The target is a helix-turn-helix domain-containing protein.

Target sequence: MEVSMELNPVFARRLYLALLVEHTERPNVPRLIEQTGWPRRTIQDVLKALPGIGIELTFIQDGKRHNDGYYKLSDWGPFDLQWVENREKDLITSVAC

Starting binder, an 83-residue miniprotein: MKRLLAEGMTAEEFIEAIKEAMKEVKERKGKKFERYYKSLEAFLKYLEEALEEGDEEVVLEAAQFFNGYGVSKLERLEEEENQ

Folding the sequences together gives this model.
């Protein structure tokens, strides 16, 4: 396929979800499910995997229960947001496979 | 050494460049440098595991997203600590 670059799906999924966390207002698991169509467990697993590639992710609790809140990408670590944004089409293609 | 450019590098050369960047970051003091070091450490582990499994393509793909910003981030953190 010459139209867009295919990436490893596991790696692409992590970066794509990180982009959604960056661009979503008050991103929580239900909102990420709405945007991706992915199962809840997939969203949770990918979020847990972001530190494994060096991305800092923080959960900001803003309610009484420990699961009331939203995620914030505290630091992109080794990656550049604009470079990741510039390759969003490649990420989308790779996760659809 | 902050010449972390992925273009034209082998997977092994990129991993070595990450290790050299980590040495430079470790020489700095401050919470922001410690956080960046941990990020690079996690990234390096991911890359080394991919290479052990024979996935050189994964390493080179990751390098494309590292380029540019990863090189300049240490300079940016240094300026913040000196300001």

All structures and binding effects here are computed predictions, and none has been measured.

## Variant 1: position 67

If the binder's asparagine 67 is swapped to histidine, the complex is predicted to form about as readily as before. Either side chain rests against the target's Trp83 from this binder loop, so the ring adds no new partner. The binder's Phe65 also loses touch with target Val84. The starting design remains the parent sequence.

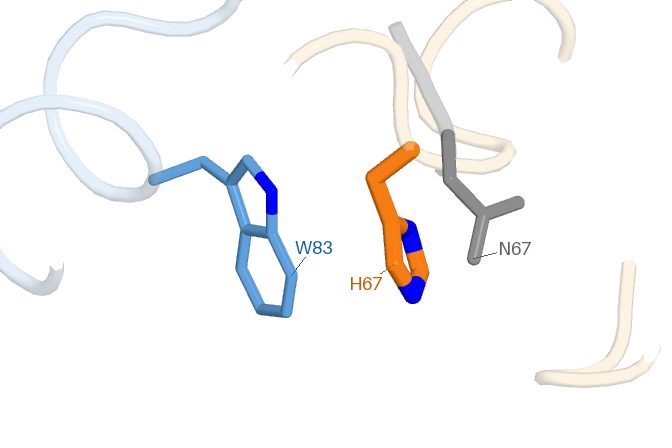
Asparagine 67 to histidine beside target Trp83, with the old side chain in gray, the new one in orange and target residues in blue. Only one of the repeated predictions is pictured each time, with dashes for its possible hydrogen bonds; the text counts only contacts that most of the models share.

## Variant 2: position 61

With glutamate 61 changed to glutamine, the binder is predicted to bind far better. In the binder's third helix, Glu61 lies against target Leu7 and hydrogen bonds to the backbone of Asn8. Gln61 keeps both contacts and adds a hydrogen bond to the backbone of Glu6.

An amide can donate hydrogen bonds where a carboxylate only accepts them, and dropping a negative charge near the acidic Glu6 may also help. This becomes the parent sequence.

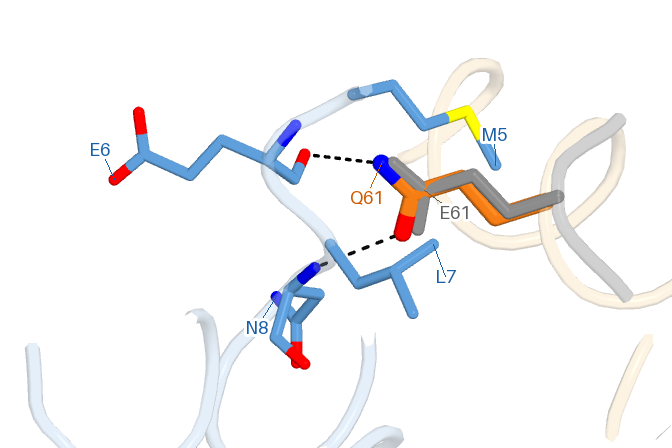
Glutamate 61 to glutamine, with target Met5, Glu6, Leu7 and Asn8.

## Variant 3: positions 64, 67 and 74

Swapping glutamine 64 to glutamate, asparagine 67 to histidine and leucine 74 to isoleucine is expected to weaken the complex. Gln64 only grazes target Trp83 and Arg87, whereas Glu64 forms a salt bridge with Arg87. Asn67 has no steady partner in this parent, while His67 meets target Phe79 and Asp80. Position 74, in the fourth helix, stays off the target.

These apparent gains don't explain the loss, and the swaps can't be judged separately here. None is kept.

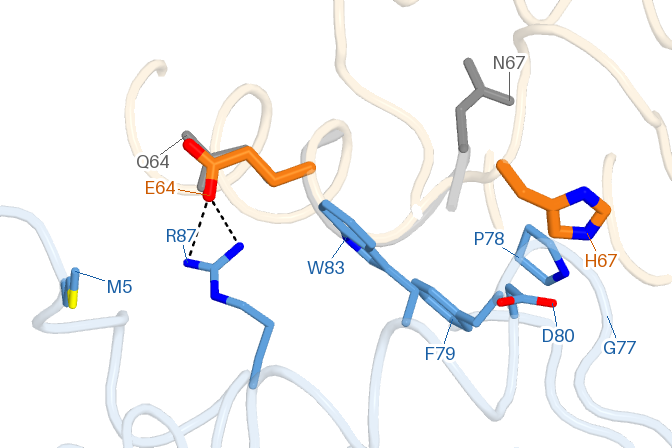
Asparagine 67 to histidine and glutamine 64 to glutamate, with target residues including Phe79, Asp80, Trp83 and Arg87.

## Variant 4: positions 36, 40 and 69

If the binder takes tyrosine 36 to tryptophan, leucine 40 to glutamine and tyrosine 69 to leucine, the modelled complex forms far less readily. In the second helix, Trp36 loses the contact Tyr36 makes with target Gly77, and position 40 skims Pro78 either way. In the loop, Leu69 gives up the tyrosine's contact with target Trp83 and just brushes Pro78.

The binder's Ser39 also loses its hydrogen bond to the target's Gly54 backbone, so the second helix may sit differently. No single swap can be blamed, and the parent sequence stands.

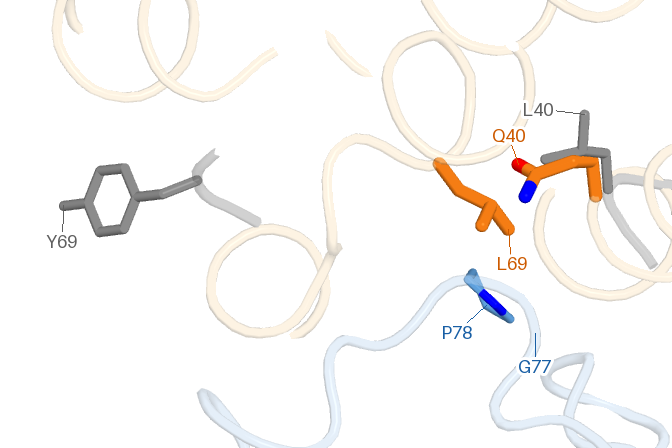
Tyrosine 69 to leucine and leucine 40 to glutamine near target Gly77 and Pro78, with the old binder laid onto the new pose.

## Variant 5: positions 35, 36 and 65

With arginine 35 to alanine, tyrosine 36 to valine and phenylalanine 65 to leucine, predicted binding is far worse. In the parent, Arg35 forms a salt bridge with target Glu56, Tyr36 covers Gly77, and Phe65 nestles among Leu7, Phe11, Leu15, Phe79, Val84 and Arg87.

The variant can't be placed reliably on the target. Losing a charge pair and two aromatic rings could account for that, though their shares are unknown. The swaps are dropped.

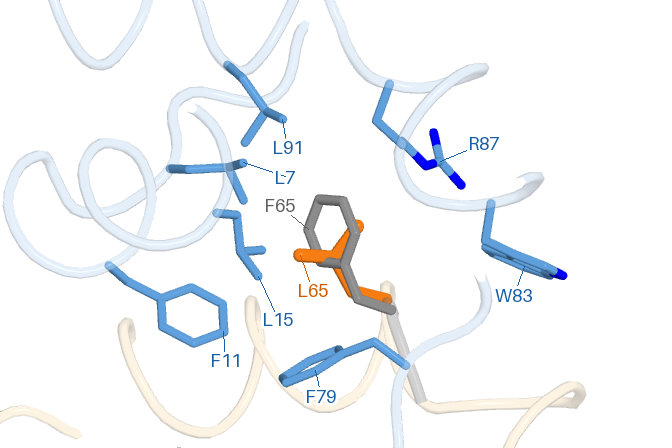
Phenylalanine 65 to leucine, with target residues including Leu7, Phe11, Leu15, Phe79 and Arg87.

## Variant 6: position 46

Changing tyrosine 46 to leucine is expected to weaken the complex greatly. From the binder's second helix, Tyr46 lies against target Phe11 and Ile53, and with leucine no trustworthy binding arrangement emerges. Leucine is hydrophobic, but it probably lacks the reach and flat face this patch needs. Tyr46 stays.

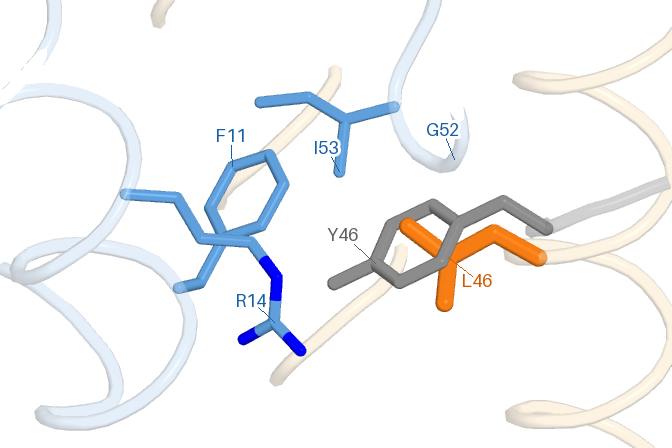
Tyrosine 46 to leucine, with target Phe11, Arg14, Gly52 and Ile53.

## Variant 7: position 67

If asparagine 67 goes to histidine alone, now alongside Gln61, the complex is predicted to form less readily. Asn67 has no steady target contact here, His67 merely grazes Trp83, and the binder's Tyr69 loses its hold on that tryptophan. The histidine may disturb the loop, at a cost that depends on the background, since it was neutral in the starting design. It is not kept.

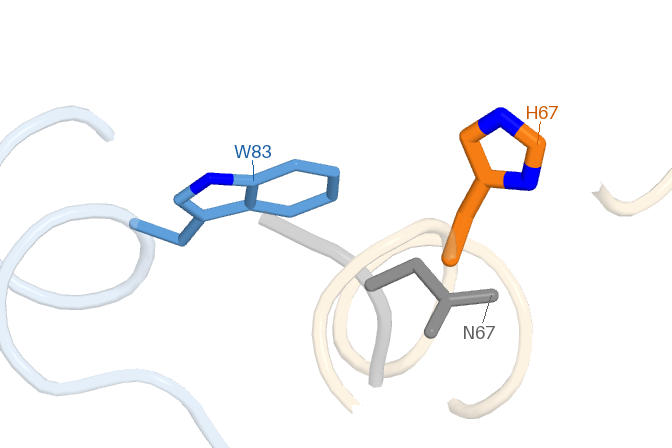
Asparagine 67 to histidine, next to target Trp83.

## Variant 8: position 66

With phenylalanine 66 swapped to isoleucine, the modelled binder binds far worse. This loop residue rests on target Pro78. Isoleucine touches both Pro78 and Phe79, while the binder's Tyr69 shifts from target Trp83 to Asp80.

Aromatic rings stack well on proline, and a side chain that branches next to the backbone may both lose that fit and reshape the loop. The parent sequence keeps Phe66.

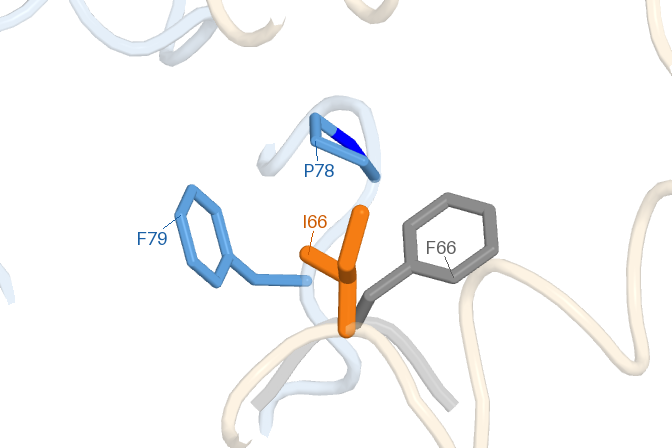
Phenylalanine 66 to isoleucine, with target Pro78 and Phe79.

## Variant 9: position 76

Swapping arginine 76 to phenylalanine is expected to weaken the complex. From the binder's fourth helix, Arg76 forms a salt bridge with target Asp80, while Phe76 finds no lasting partner. The binder's Arg35 gains a close contact with target Glu56, but Tyr69 leaves Trp83. A nonpolar ring can't pair with aspartate, which likely contributes to the loss. Arg76 stays.

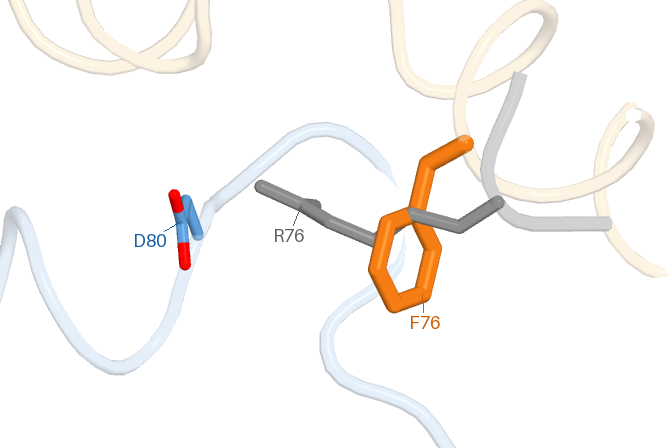
Arginine 76 to phenylalanine, near target Asp80.

## Variant 10: position 43

If phenylalanine 43 becomes isoleucine, the complex is predicted to form far less readily. Both residues reach from the second helix to target Ile53, Pro78 and Phe79. Elsewhere, the binder's Phe66 gains contact with Phe79, Asn67 hydrogen bonds to Asp80, and Tyr69 loses Trp83.

The contacts alone don't explain so large a drop. Isoleucine may touch the same neighbors while filling the space between them less well. The swap is discarded.

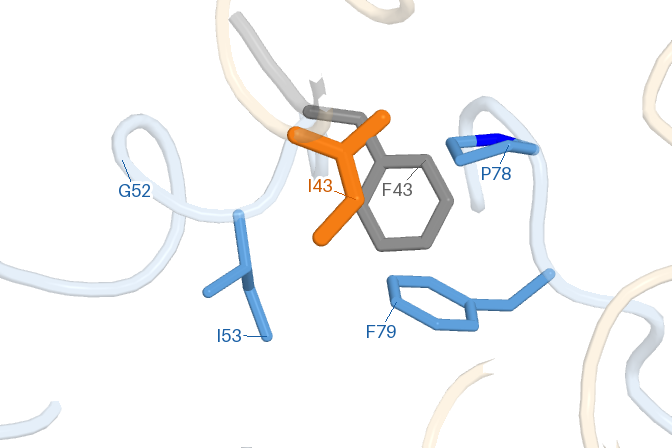
Phenylalanine 43 to isoleucine, with target Gly52, Ile53, Pro78 and Phe79.

## Variant 11: position 62

With alanine 62 changed to valine, predicted binding is far worse. Ala62, in the third helix, sits against target Phe11, and the valine variant has no dependable docked position. There is probably room for little more than a methyl group here, and valine is also less suited to a helix. Ala62 is retained.

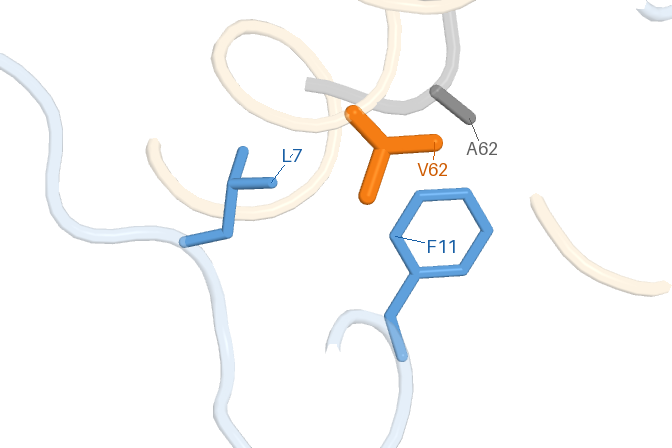
Alanine 62 to valine, with target Leu7 and Phe11.

## Variant 12: position 17

Changing alanine 17 to leucine is expected to strengthen the complex. Neither residue makes a steady target contact from the binder's first helix, but Asn67 now settles against target Phe79. Any benefit seems indirect, perhaps through firmer packing within the binder that helps position the loop. This is the new parent sequence.

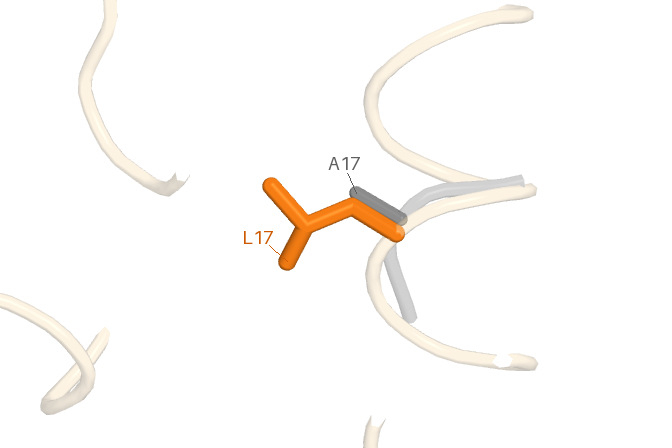
Alanine 17 to leucine, with no target residue close enough to be drawn.

## Variant 13: positions 18, 64 and 67

If the binder takes isoleucine 18 to valine, glutamine 64 to glutamate and asparagine 67 to histidine, the modelled complex forms less readily. Position 18 stays clear of the target. Gln64 hydrogen bonds to target Arg87 in this parent, whereas Glu64 only brushes Arg87 and Trp83.

Asn67 now hydrogen bonds to the target backbone at Gly77 and Pro78 and lies against Pro78, Phe79 and Asp80. His67 keeps the main-chain bond to Pro78 and touches Phe79 and Asp80, but loses the side-chain bonds. The missing hydrogen bonds may explain the drop, without singling out a swap. None carries forward.

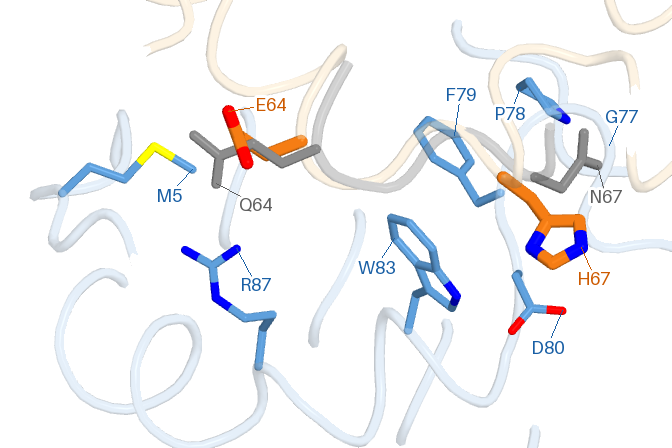
Asparagine 67 to histidine and glutamine 64 to glutamate, with target residues including Gly77, Pro78, Phe79, Asp80 and Arg87.

## Variant 14: position 67

With only asparagine 67 swapped to histidine in the Leu17 parent, the binder is predicted to bind worse. The asparagine's bonds to the target's Gly77 and Pro78 backbone disappear, leaving a glancing contact with Asp80. A compact amide seems to suit this stretch of backbone better than a ring does. Histidine gives no gain in any background tried, and Asn67 stays.

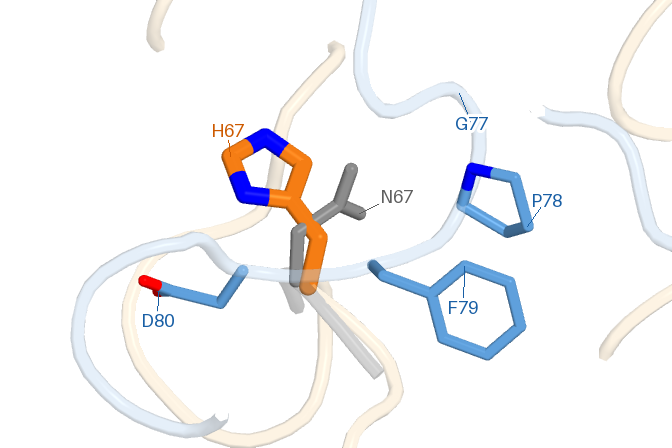
Asparagine 67 to histidine, with target Gly77, Pro78, Phe79 and Asp80.

## Variant 15: positions 3, 21 and 64

Swapping arginine 3 to asparagine, alanine 21 to valine and glutamine 64 to glutamate is expected to strengthen the complex. Near the binder's N-terminus, Asn3 reaches target Trp83, where Arg3 has no steady partner. Position 21, in the first helix, remains off the interface. Glu64 trades the hydrogen bond to target Arg87 for light contact with Met1, Trp83 and Arg87.

The new Trp83 contact or better internal packing could help, but neither is isolated. Glu64 also appears in two weaker variants, so its own value is unclear. All three swaps enter the parent sequence.

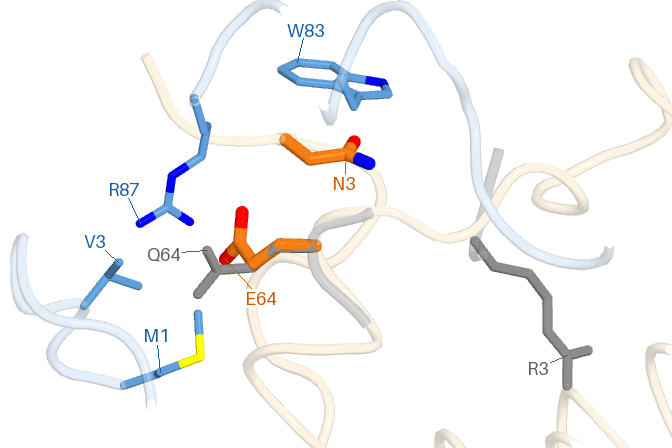
Glutamine 64 to glutamate and arginine 3 to asparagine, with target Met1, Val3, Trp83 and Arg87.

## Variant 16: position 60

If leucine 60 becomes methionine, the complex is predicted to form about as readily. Neither side chain engages the target steadily from this spot in the third helix, which fits a neutral exchange of similar hydrophobic residues. The parent sequence is unchanged.

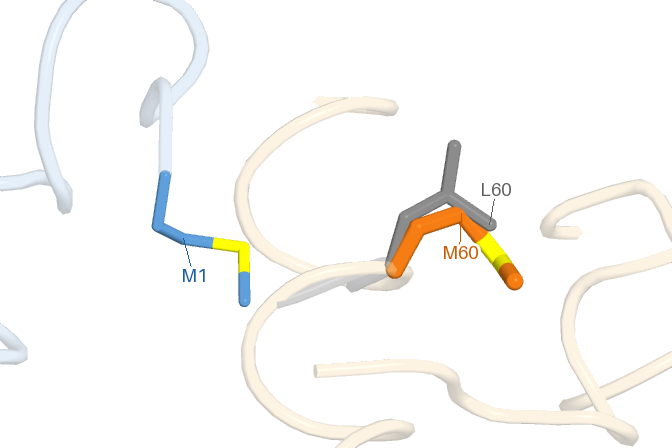
Leucine 60 to methionine, near target Met1.

## What the predictions favor

The best design is variant 15, which carries Asn3, Leu17, Val21, Gln61 and Glu64. Its interface is modelled with confidence, and it is predicted to bind far better than the starting design.

Final sequence: MKNLLAEGMTAEEFIELIKEVMKEVKERKGKKFERYYKSLEAFLKYLEEALEEGDEEVVLQAAEFFNGYGVSKLERLEEEENQ

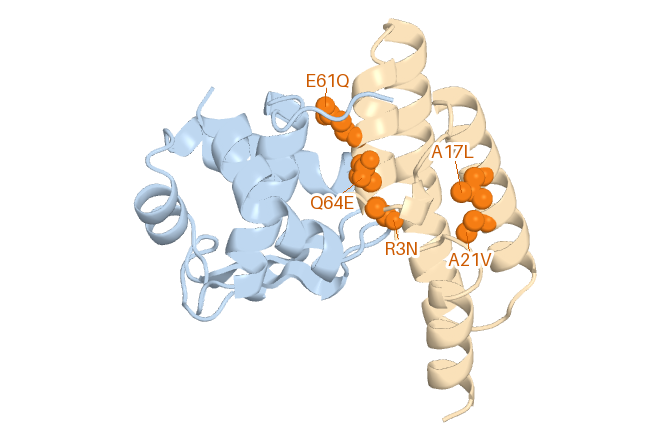
The whole final complex, with the target in pale blue, the binder in pale orange and side chains that differ from the start as orange spheres.

The predictions favor aromatic rings over the target's hydrophobic surface: binder Phe43 on Ile53, Pro78 and Phe79, Tyr46 on Phe11 and Ile53, and Phe66 on Pro78. Binder Phe65 makes broad contact around Phe11, Leu15, Phe79 and Val84, though it is never changed alone. Position 62 needs to stay small against Phe11.

Around that core, they favor neutral polar groups that bond to the target's backbone: Gln61 at Asn8, Asn67 along Gly77 to Phe79, and Ser39 at Gly54. Arginines suit the acidic edges, with binder Arg35 pairing with Glu56. Arg76 is also preferred to phenylalanine, although its bridge to Asp80 is absent from the final model. Away from the interface, leucine at 17 is favored over alanine.

The swaps to avoid are aliphatic replacements for the rings at 43, 46 and 66, extra bulk at 62, glutamate at 61 and histidine at 67. Keeping or adding contacts is not enough for this target, since the shape of the side chain making them appears to matter as well.